# Tuning a minibinder against a DUF4019 domain-containing protein

The target is a DUF4019 domain-containing protein from Gammaproteobacteria.

Target sequence: MQKLFAIVAAAALFGGCDFQSVDIDQPVAVADKFYGALKNGDGKTALAQFSPAFKAKETEWPRLLENMQRTYGPVTSVTLQNSSLASNGEDPCYLLTYAVQRRSLASTETLFLCARANVPPWLISGHSLTRADNHQSIAGGMLPSEIGVHVP

Starting binder sequence: MLAELIAQFLFFVKQFLGLSDEEVEDLLEQFLKKAEEKGAEGNPEKIMEIFDEFYLELSKKFREKFEKEMKQ

In silico complex, binder last:
Amino acid sequence: MQKLFAIVAAAALFGGCDFQSVDIDQPVAVADKFYGALKNGDGKTALAQFSPAFKAKETEWPRLLENMQRTYGPVTSVTLQNSSLASNGEDPCYLLTYAVQRRSLASTETLFLCARANVPPWLISGHSLTRADNHQSIAGGMLPSEIGVHVP
Amino acid sequence: MLAELIAQFLFFVKQFLGLSDEEVEDLLEQFLKKAEEKGAEGNPEKIMEIFDEFYLELSKKFREKFEKEMKQ
Repeated sequence: MQKLFAIVAAAALFGGCDFQSVDIDQPVAVADKFYGALKNGDGKTALAQFSPAFKAKETEWPRLLENMQRTYGPVTSVTLQNSSLASNGEDPCYLLTYAVQRRSLASTETLFLCARANVPPWLISGHSLTRADNHQSIAGGMLPSEIGVHVP
Repeated sequence: MLAELIAQFLFFVKQFLGLSDEEVEDLLEQFLKKAEEKGAEGNPEKIMEIFDEFYLELSKKFREKFEKEMKQ
């Protein structure tokens, strides 16, 4: 399967996600709480937004977030840029992409948030960050085998 | 179809790891070669196992580079 047109399917998926108008208020509220905690230097509240599975896998993520704040300063603003529906097994998920400004770093961050059996709480199961200045990225919490990829 | 599963995986990984189109194309070529070597065609479990291996390797490499730059 060495076809160059594998990229074509992406447009259909993007269009489907925009059309569904699914209520994303709950995952967005969790993201707001996460970034609000980062603005306030409240690491405990920020970490509470992650799923138990994420925390078990990414034992160094708290230190990463601490180091980010120490190195680049606190989060000063966030803007939701994109949202997409996804799944983790049978659980509904959202992929939320934010433009994030820290005192000395602009970045794009993606949160993968899921609700067990479509019942709150929504929790962060994946987190990635890509620096705007050098395009380097870091990601945690996700394995492809754990993501239910639904092909429309 | 298996091709659709691969395309969805690459689209997701492109978004989550911030890959360029060129990096996605390179990843696909490497994946197809590995899948052939392991006889994974038509076997979703083996396909997902190969995806996990590639993802973990990329993620680890990206994390190491990211953390080196942050130490400056």

All structures here are computed, and each verdict on whether a substitution strengthens, weakens or maintains binding is a prediction, not a measurement.

## 1. Y55K

The first mutant, Y55K, brings a large predicted loss relative to its parent, the starting design. Y55, on the binder's third helix, lies against target L143 and P144, and with lysine there the complex cannot be modelled with confidence. Leucine and proline offer a nonpolar surface that probably suits a broad ring better than a flexible, charged chain.

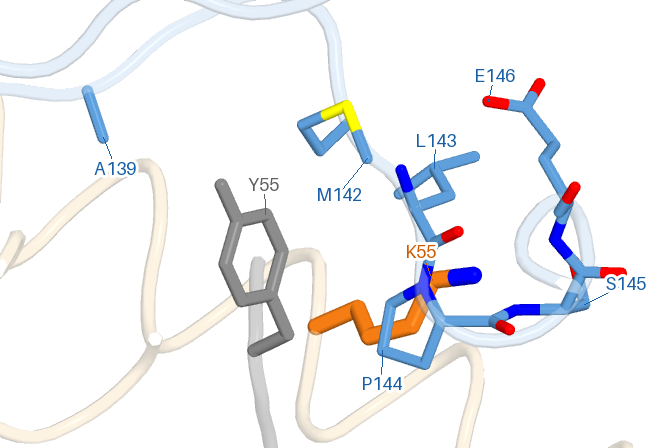
Y55K laid onto the parent's pose near target L143 and P144, with the old side chain gray, the new one orange and target residues blue. The close-ups each come from a single predicted structure, whose polar contacts are dashed; the text follows the consensus of the predictions, so the two can differ.

## 2. E4V/Q8N/S59W/F66I

Predicted affinity decreases sharply with E4V/Q8N/S59W/F66I, and no reliable pose emerges. In the parent, E4 and S59 make no lasting target contact, while Q8 on helix 1 touches target V149. F66 on helix 3 nestles among target M68, L129, R131 and Q136 to I138. Losing that ring is a plausible cause, but the simultaneous substitutions cannot be separated.

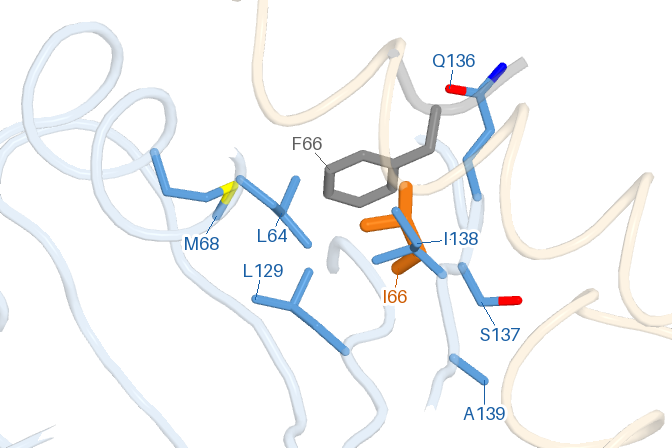
F66I laid onto the parent's pose near target M68, L129 and I138.

## 3. K61R

K61R is predicted to be very harmful. K61, on helix 3, has no persistent contact with the target, and arginine keeps its positive charge, yet the mutant cannot be placed confidently. The contacts do not explain this result.

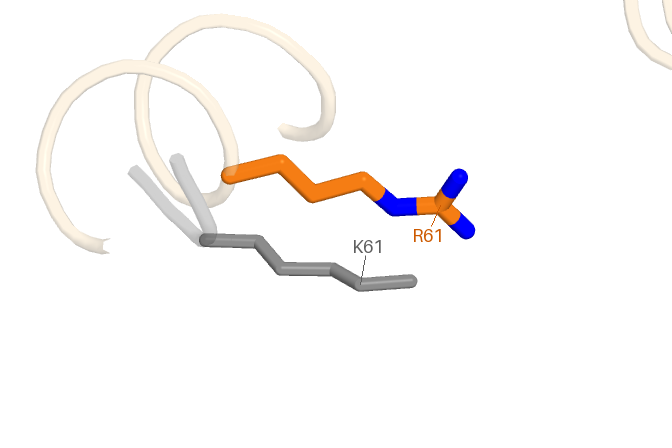
K61R laid onto the parent's pose, with no target residue close enough to draw.

## 4. F11K/F16H/G18P/R63M

Combining F11K/F16H/G18P/R63M gives a large predicted loss and an uncertain pose. The parent's F11 has no steady target contact, and G18, in the loop after helix 1, only grazes target T130. F16, however, rests on target T110, G126 to S128, A139 and M142, and its backbone hydrogen-bonds to S128. R63 on helix 3 forms a salt bridge with target E58, touches W61 and I138, and hydrogen-bonds to the A139 backbone.

Histidine makes position 16 more polar, methionine cannot reproduce arginine's polar bonds, and proline restricts the loop. Any of these could contribute.

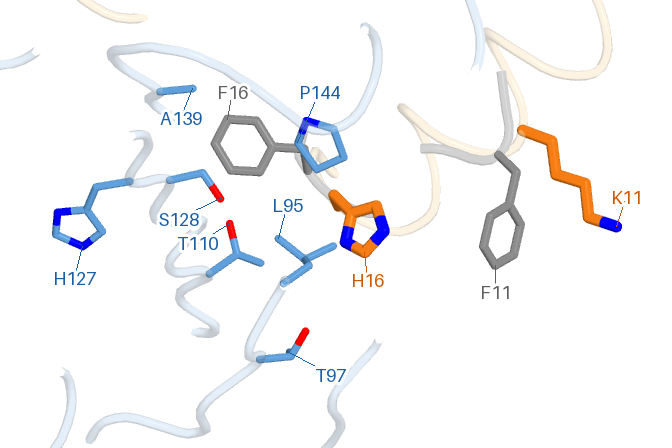
F16H and F11K with target L95, T110, H127 and S128.

## 5. L32F/R63N/F66T/E69S

For L32F/R63N/F66T/E69S, predicted affinity decreases steeply, again without a dependable pose. L32 on helix 2 has no steady target contact, whereas E69, near the end of helix 3, leans on target Q136. Asparagine lacks the length and charge R63 uses to pair with target E58, and threonine offers far less nonpolar surface than F66. Both are reasonable suspects, though neither is isolated here.

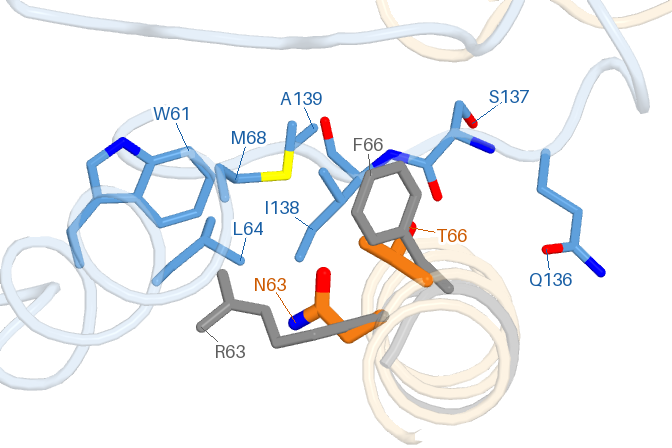
F66T and R63N laid onto the parent's pose near target W61, M68 and I138.

## 6. F66D

On its own, F66D causes a large predicted loss. The parent's ring bridges target M68, on a helix, and strand residues including L129 and I138, while the mutant has no convincing placement. A small carboxylate probably leaves this space unfilled and is costly to remove from water. The nearby positive charge of target R131 does not appear to compensate.

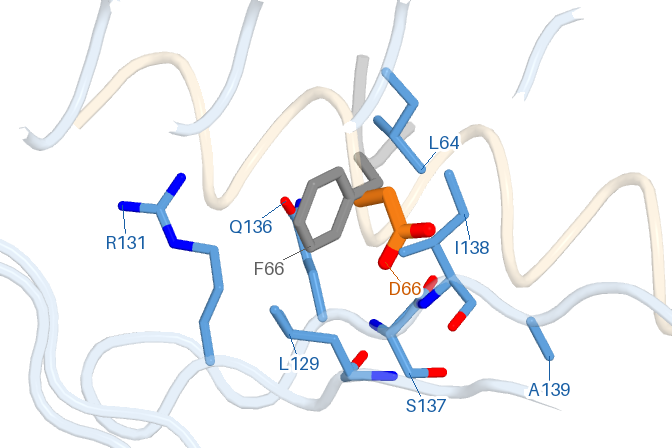
F66D laid onto the parent's pose near target L129, R131 and I138.

## 7. E4L

E4L is predicted to be harmless, but brings no clear benefit and is not carried forward. Neither glutamate nor leucine at this helix 1 position holds a steady target contact. Binder Q8 also loses touch with target V149, which suggests that this contact matters little.

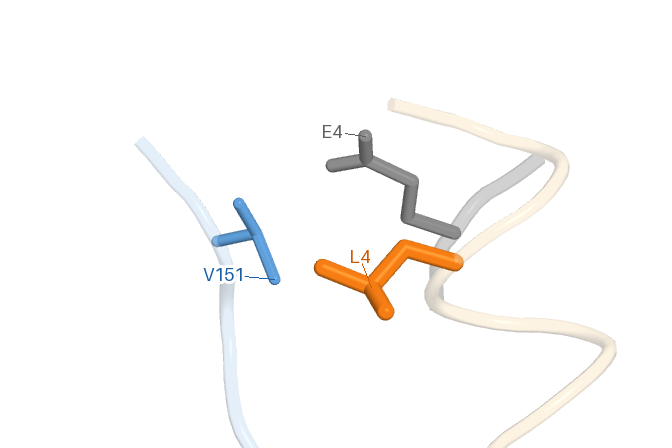
E4L with target V151.

## 8. F51Y/Y55L/F66Y/E69A

The mutant F51Y/Y55L/F66Y/E69A is predicted to be severely harmful and yields no trustworthy pose. All these positions lie on helix 3. In the parent, F51 and Y55 share target P144, while F66 and E69 both reach target Q136. The tyrosines add hydroxyls that would need water or a bonding partner, and leucine and alanine shrink the contact surface. The result does not show whether F66Y alone would be tolerated.

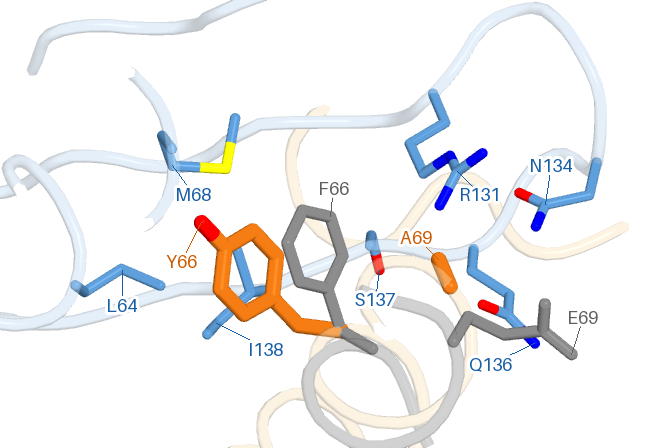
F66Y and E69A laid onto the parent's pose near target M68, R131 and Q136.

## 9. F66I

Tested alone, F66I produces a large predicted loss, with no credible pose. Isoleucine is hydrophobic, so nonpolar character is apparently not enough. Its shorter, branched shape probably cannot span from target M68 to L129 and I138 as phenylalanine does. This substitution could by itself account for the outcome of mutant 2.

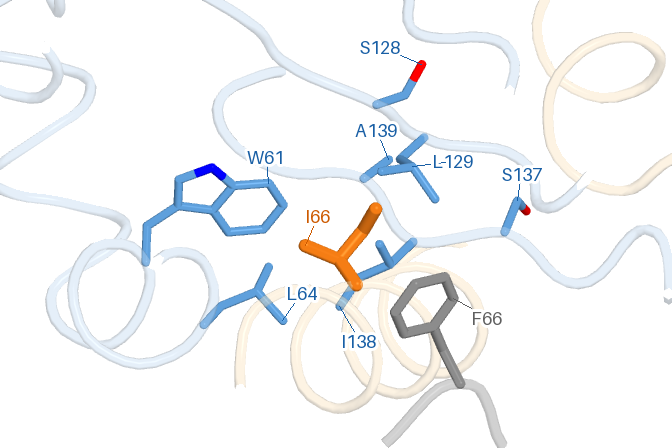
F66I laid onto the parent's pose near target L64, L129 and I138.

## 10. F12W/F16S/Y55M/R63L

Predicted affinity decreases greatly with F12W/F16S/Y55M/R63L, and the binder's placement becomes uncertain. The parent's F12, on helix 1, sits against target M142 and I147, where tryptophan may be too bulky. Serine strips away most of the F16 side chain, methionine replaces the ring on target L143 and P144, and leucine cannot form a salt bridge with target E58. No single substitution can be blamed.

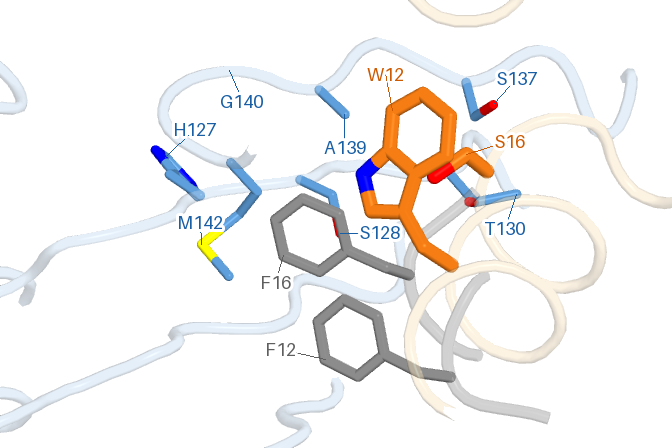
F16S and F12W laid onto the parent's pose near target H127, S128 and M142.

## 11. F16M

F16M gives a predicted gain, and this mutant becomes the parent. Methionine keeps the contacts with target T110, G126 to S128 and A139, along with the backbone hydrogen bond to S128, but no longer touches M142. Next door, binder Q15 gains a backbone hydrogen bond to target T110.

A flexible nonpolar chain may let the end of helix 1 settle against the target's strands more easily than a rigid ring does. The earlier histidine and serine are more polar, although both came with other substitutions.

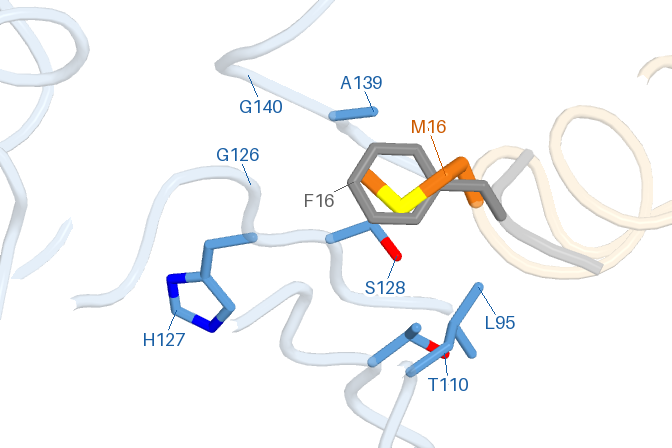
F16M with target T110, G126, H127 and S128.

## 12. S59Y

Added to the new parent, S59Y is predicted to be very harmful. Serine at this helix 3 position has no lasting target contact, whereas tyrosine hydrogen-bonds to target E58 and lies on A139 and G140. Those new contacts do not explain the loss. One possibility is that the ring intrudes on binder R63, which also uses E58 and A139. More contact need not mean stronger predicted binding.

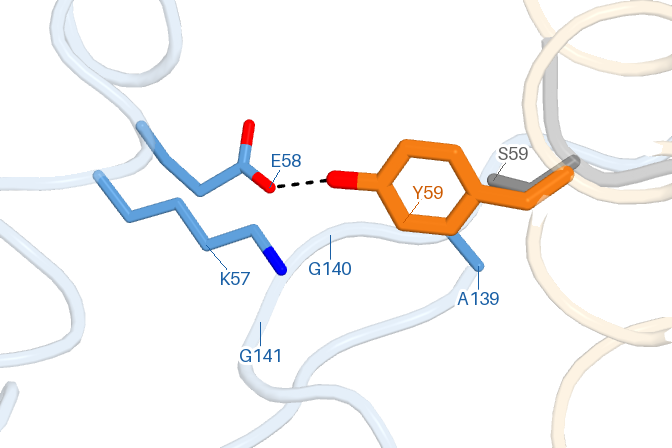
S59Y with target E58, A139 and G140.

## 13. M48Q/D52L/K65L/E69S

A large predicted loss follows from M48Q/D52L/K65L/E69S, which leaves the pose unresolved. On the parent's helix 3, M48 touches target S145, and K65 and E69 lie against target Q136. D52 contacts target L143 and hydrogen-bonds to both the backbone and side chain of S145. Leucine cannot accept these hydrogen bonds, making D52L a likely contributor, though it is not tested alone.

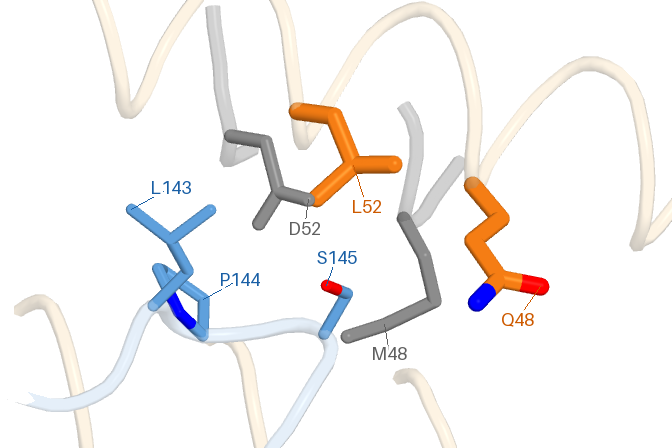
D52L and M48Q laid onto the parent's pose near target L143, P144 and S145.

## 14. F9Q/F12Y/E69D/M70L

Together, F9Q/F12Y/E69D/M70L are predicted to be helpful, and the mutant takes over as parent. On helix 1, Q9 preserves phenylalanine's contact with target P144 and adds a hydrogen bond to its backbone. In the F16M parent, F12 lies against target F112, P144 and I147. Y12 retains these, reaches L95 and hydrogen-bonds to the M142 backbone.

On helix 3, D69 turns a packing contact with target Q136 into a hydrogen bond. L70 keeps methionine's contacts with target N67, M68 and Y72 and also meets T71. Elsewhere, binder M16 stops packing against target S128, and binder F62 loses target S137.

Adding hydrogen bonds while preserving most of the packing plausibly explains the gain, but the credit belongs to the whole set.

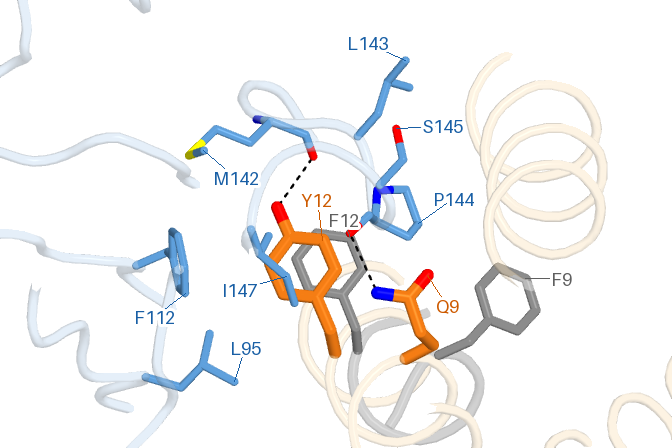
F12Y and F9Q with target L95, F112, M142 and P144.

## 15. A3G/Q15E/G18P/F66D

With A3G/Q15E/G18P/F66D, predicted affinity decreases drastically, and no pose is well supported. The parent's A3 and G18 only brush target V8 and T130, respectively. Q15 touches target L95 and makes a backbone hydrogen bond to T110, so glutamate could put a charge beside a nonpolar residue. F66D, which removes the ring from target M68 and I138, was already damaging alone and may suffice here.

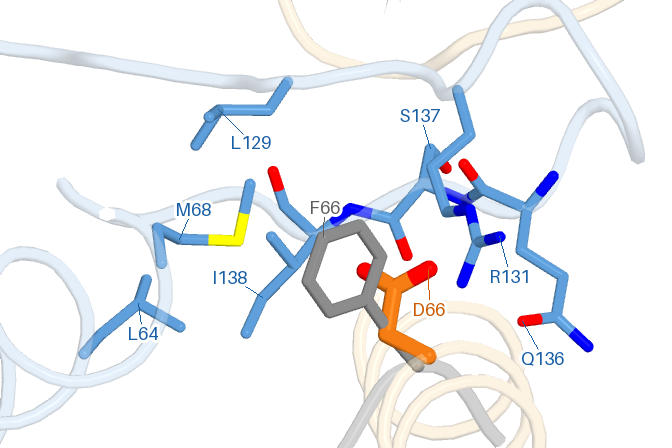
F66D laid onto the parent's pose near target M68, R131 and I138.

## 16. Q9I/E25M/Y55F/F66V

The combination Q9I/E25M/Y55F/F66V is predicted to be strongly harmful, and its pose is unreliable. E25 on helix 2 has no steady target contact. Isoleucine cannot make Q9's side-chain hydrogen bond to target P144, while Y55F keeps a ring for target L143 and P144. Valine at position 66 is smaller still than the isoleucine tried alone, so poor packing against target M68 and I138 is a likely cause.

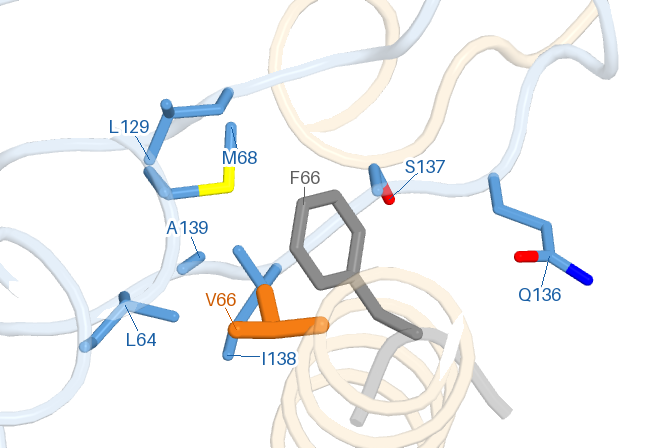
F66V laid onto the parent's pose near target M68, L129 and I138.

## The resulting design

The best design is mutant 14, carrying F9Q/F12Y/F16M/E69D/M70L. It shows a large predicted gain over the start and has a confidently modelled interface.

Final binder sequence: MLAELIAQQLFYVKQMLGLSDEEVEDLLEQFLKKAEEKGAEGNPEKIMEIFDEFYLELSKKFREKFEKDLKQ

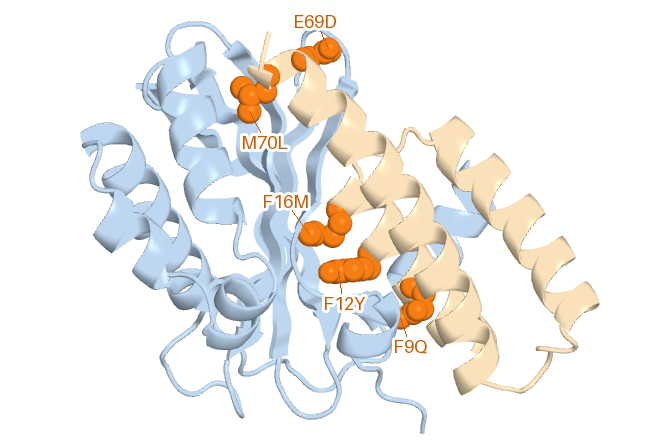
The final complex, with the target pale blue, the binder pale orange and side chains that differ from the start as orange spheres.

## What the target wants from a binder

On binder helix 3, the predictions favor phenylalanine at 66, against target M68 and I138, and tyrosine at 55, on target L143 and P144. They are also consistent with keeping F51 beside target P144, D52 to hydrogen-bond with target S145, and R63 to pair with target E58, although these positions were changed only in combinations.

On helix 1, they favor a flexible nonpolar methionine at 16, against target T110, G126 and H127. As a set, they also favor Q9 and Y12 bonding to the target backbone at P144 and M142, with helix 3 contributing D69 to bond with target Q136 and L70 to pack near target M68 and Y72.

The predictions argue against aspartate or small branched side chains at binder position 66, lysine at 55, tyrosine at 59 and, for unexplained reasons, arginine at 61. Overall, they favor preserving the rings at 55 and 66 and placing polar groups where the target offers a hydrogen-bonding partner.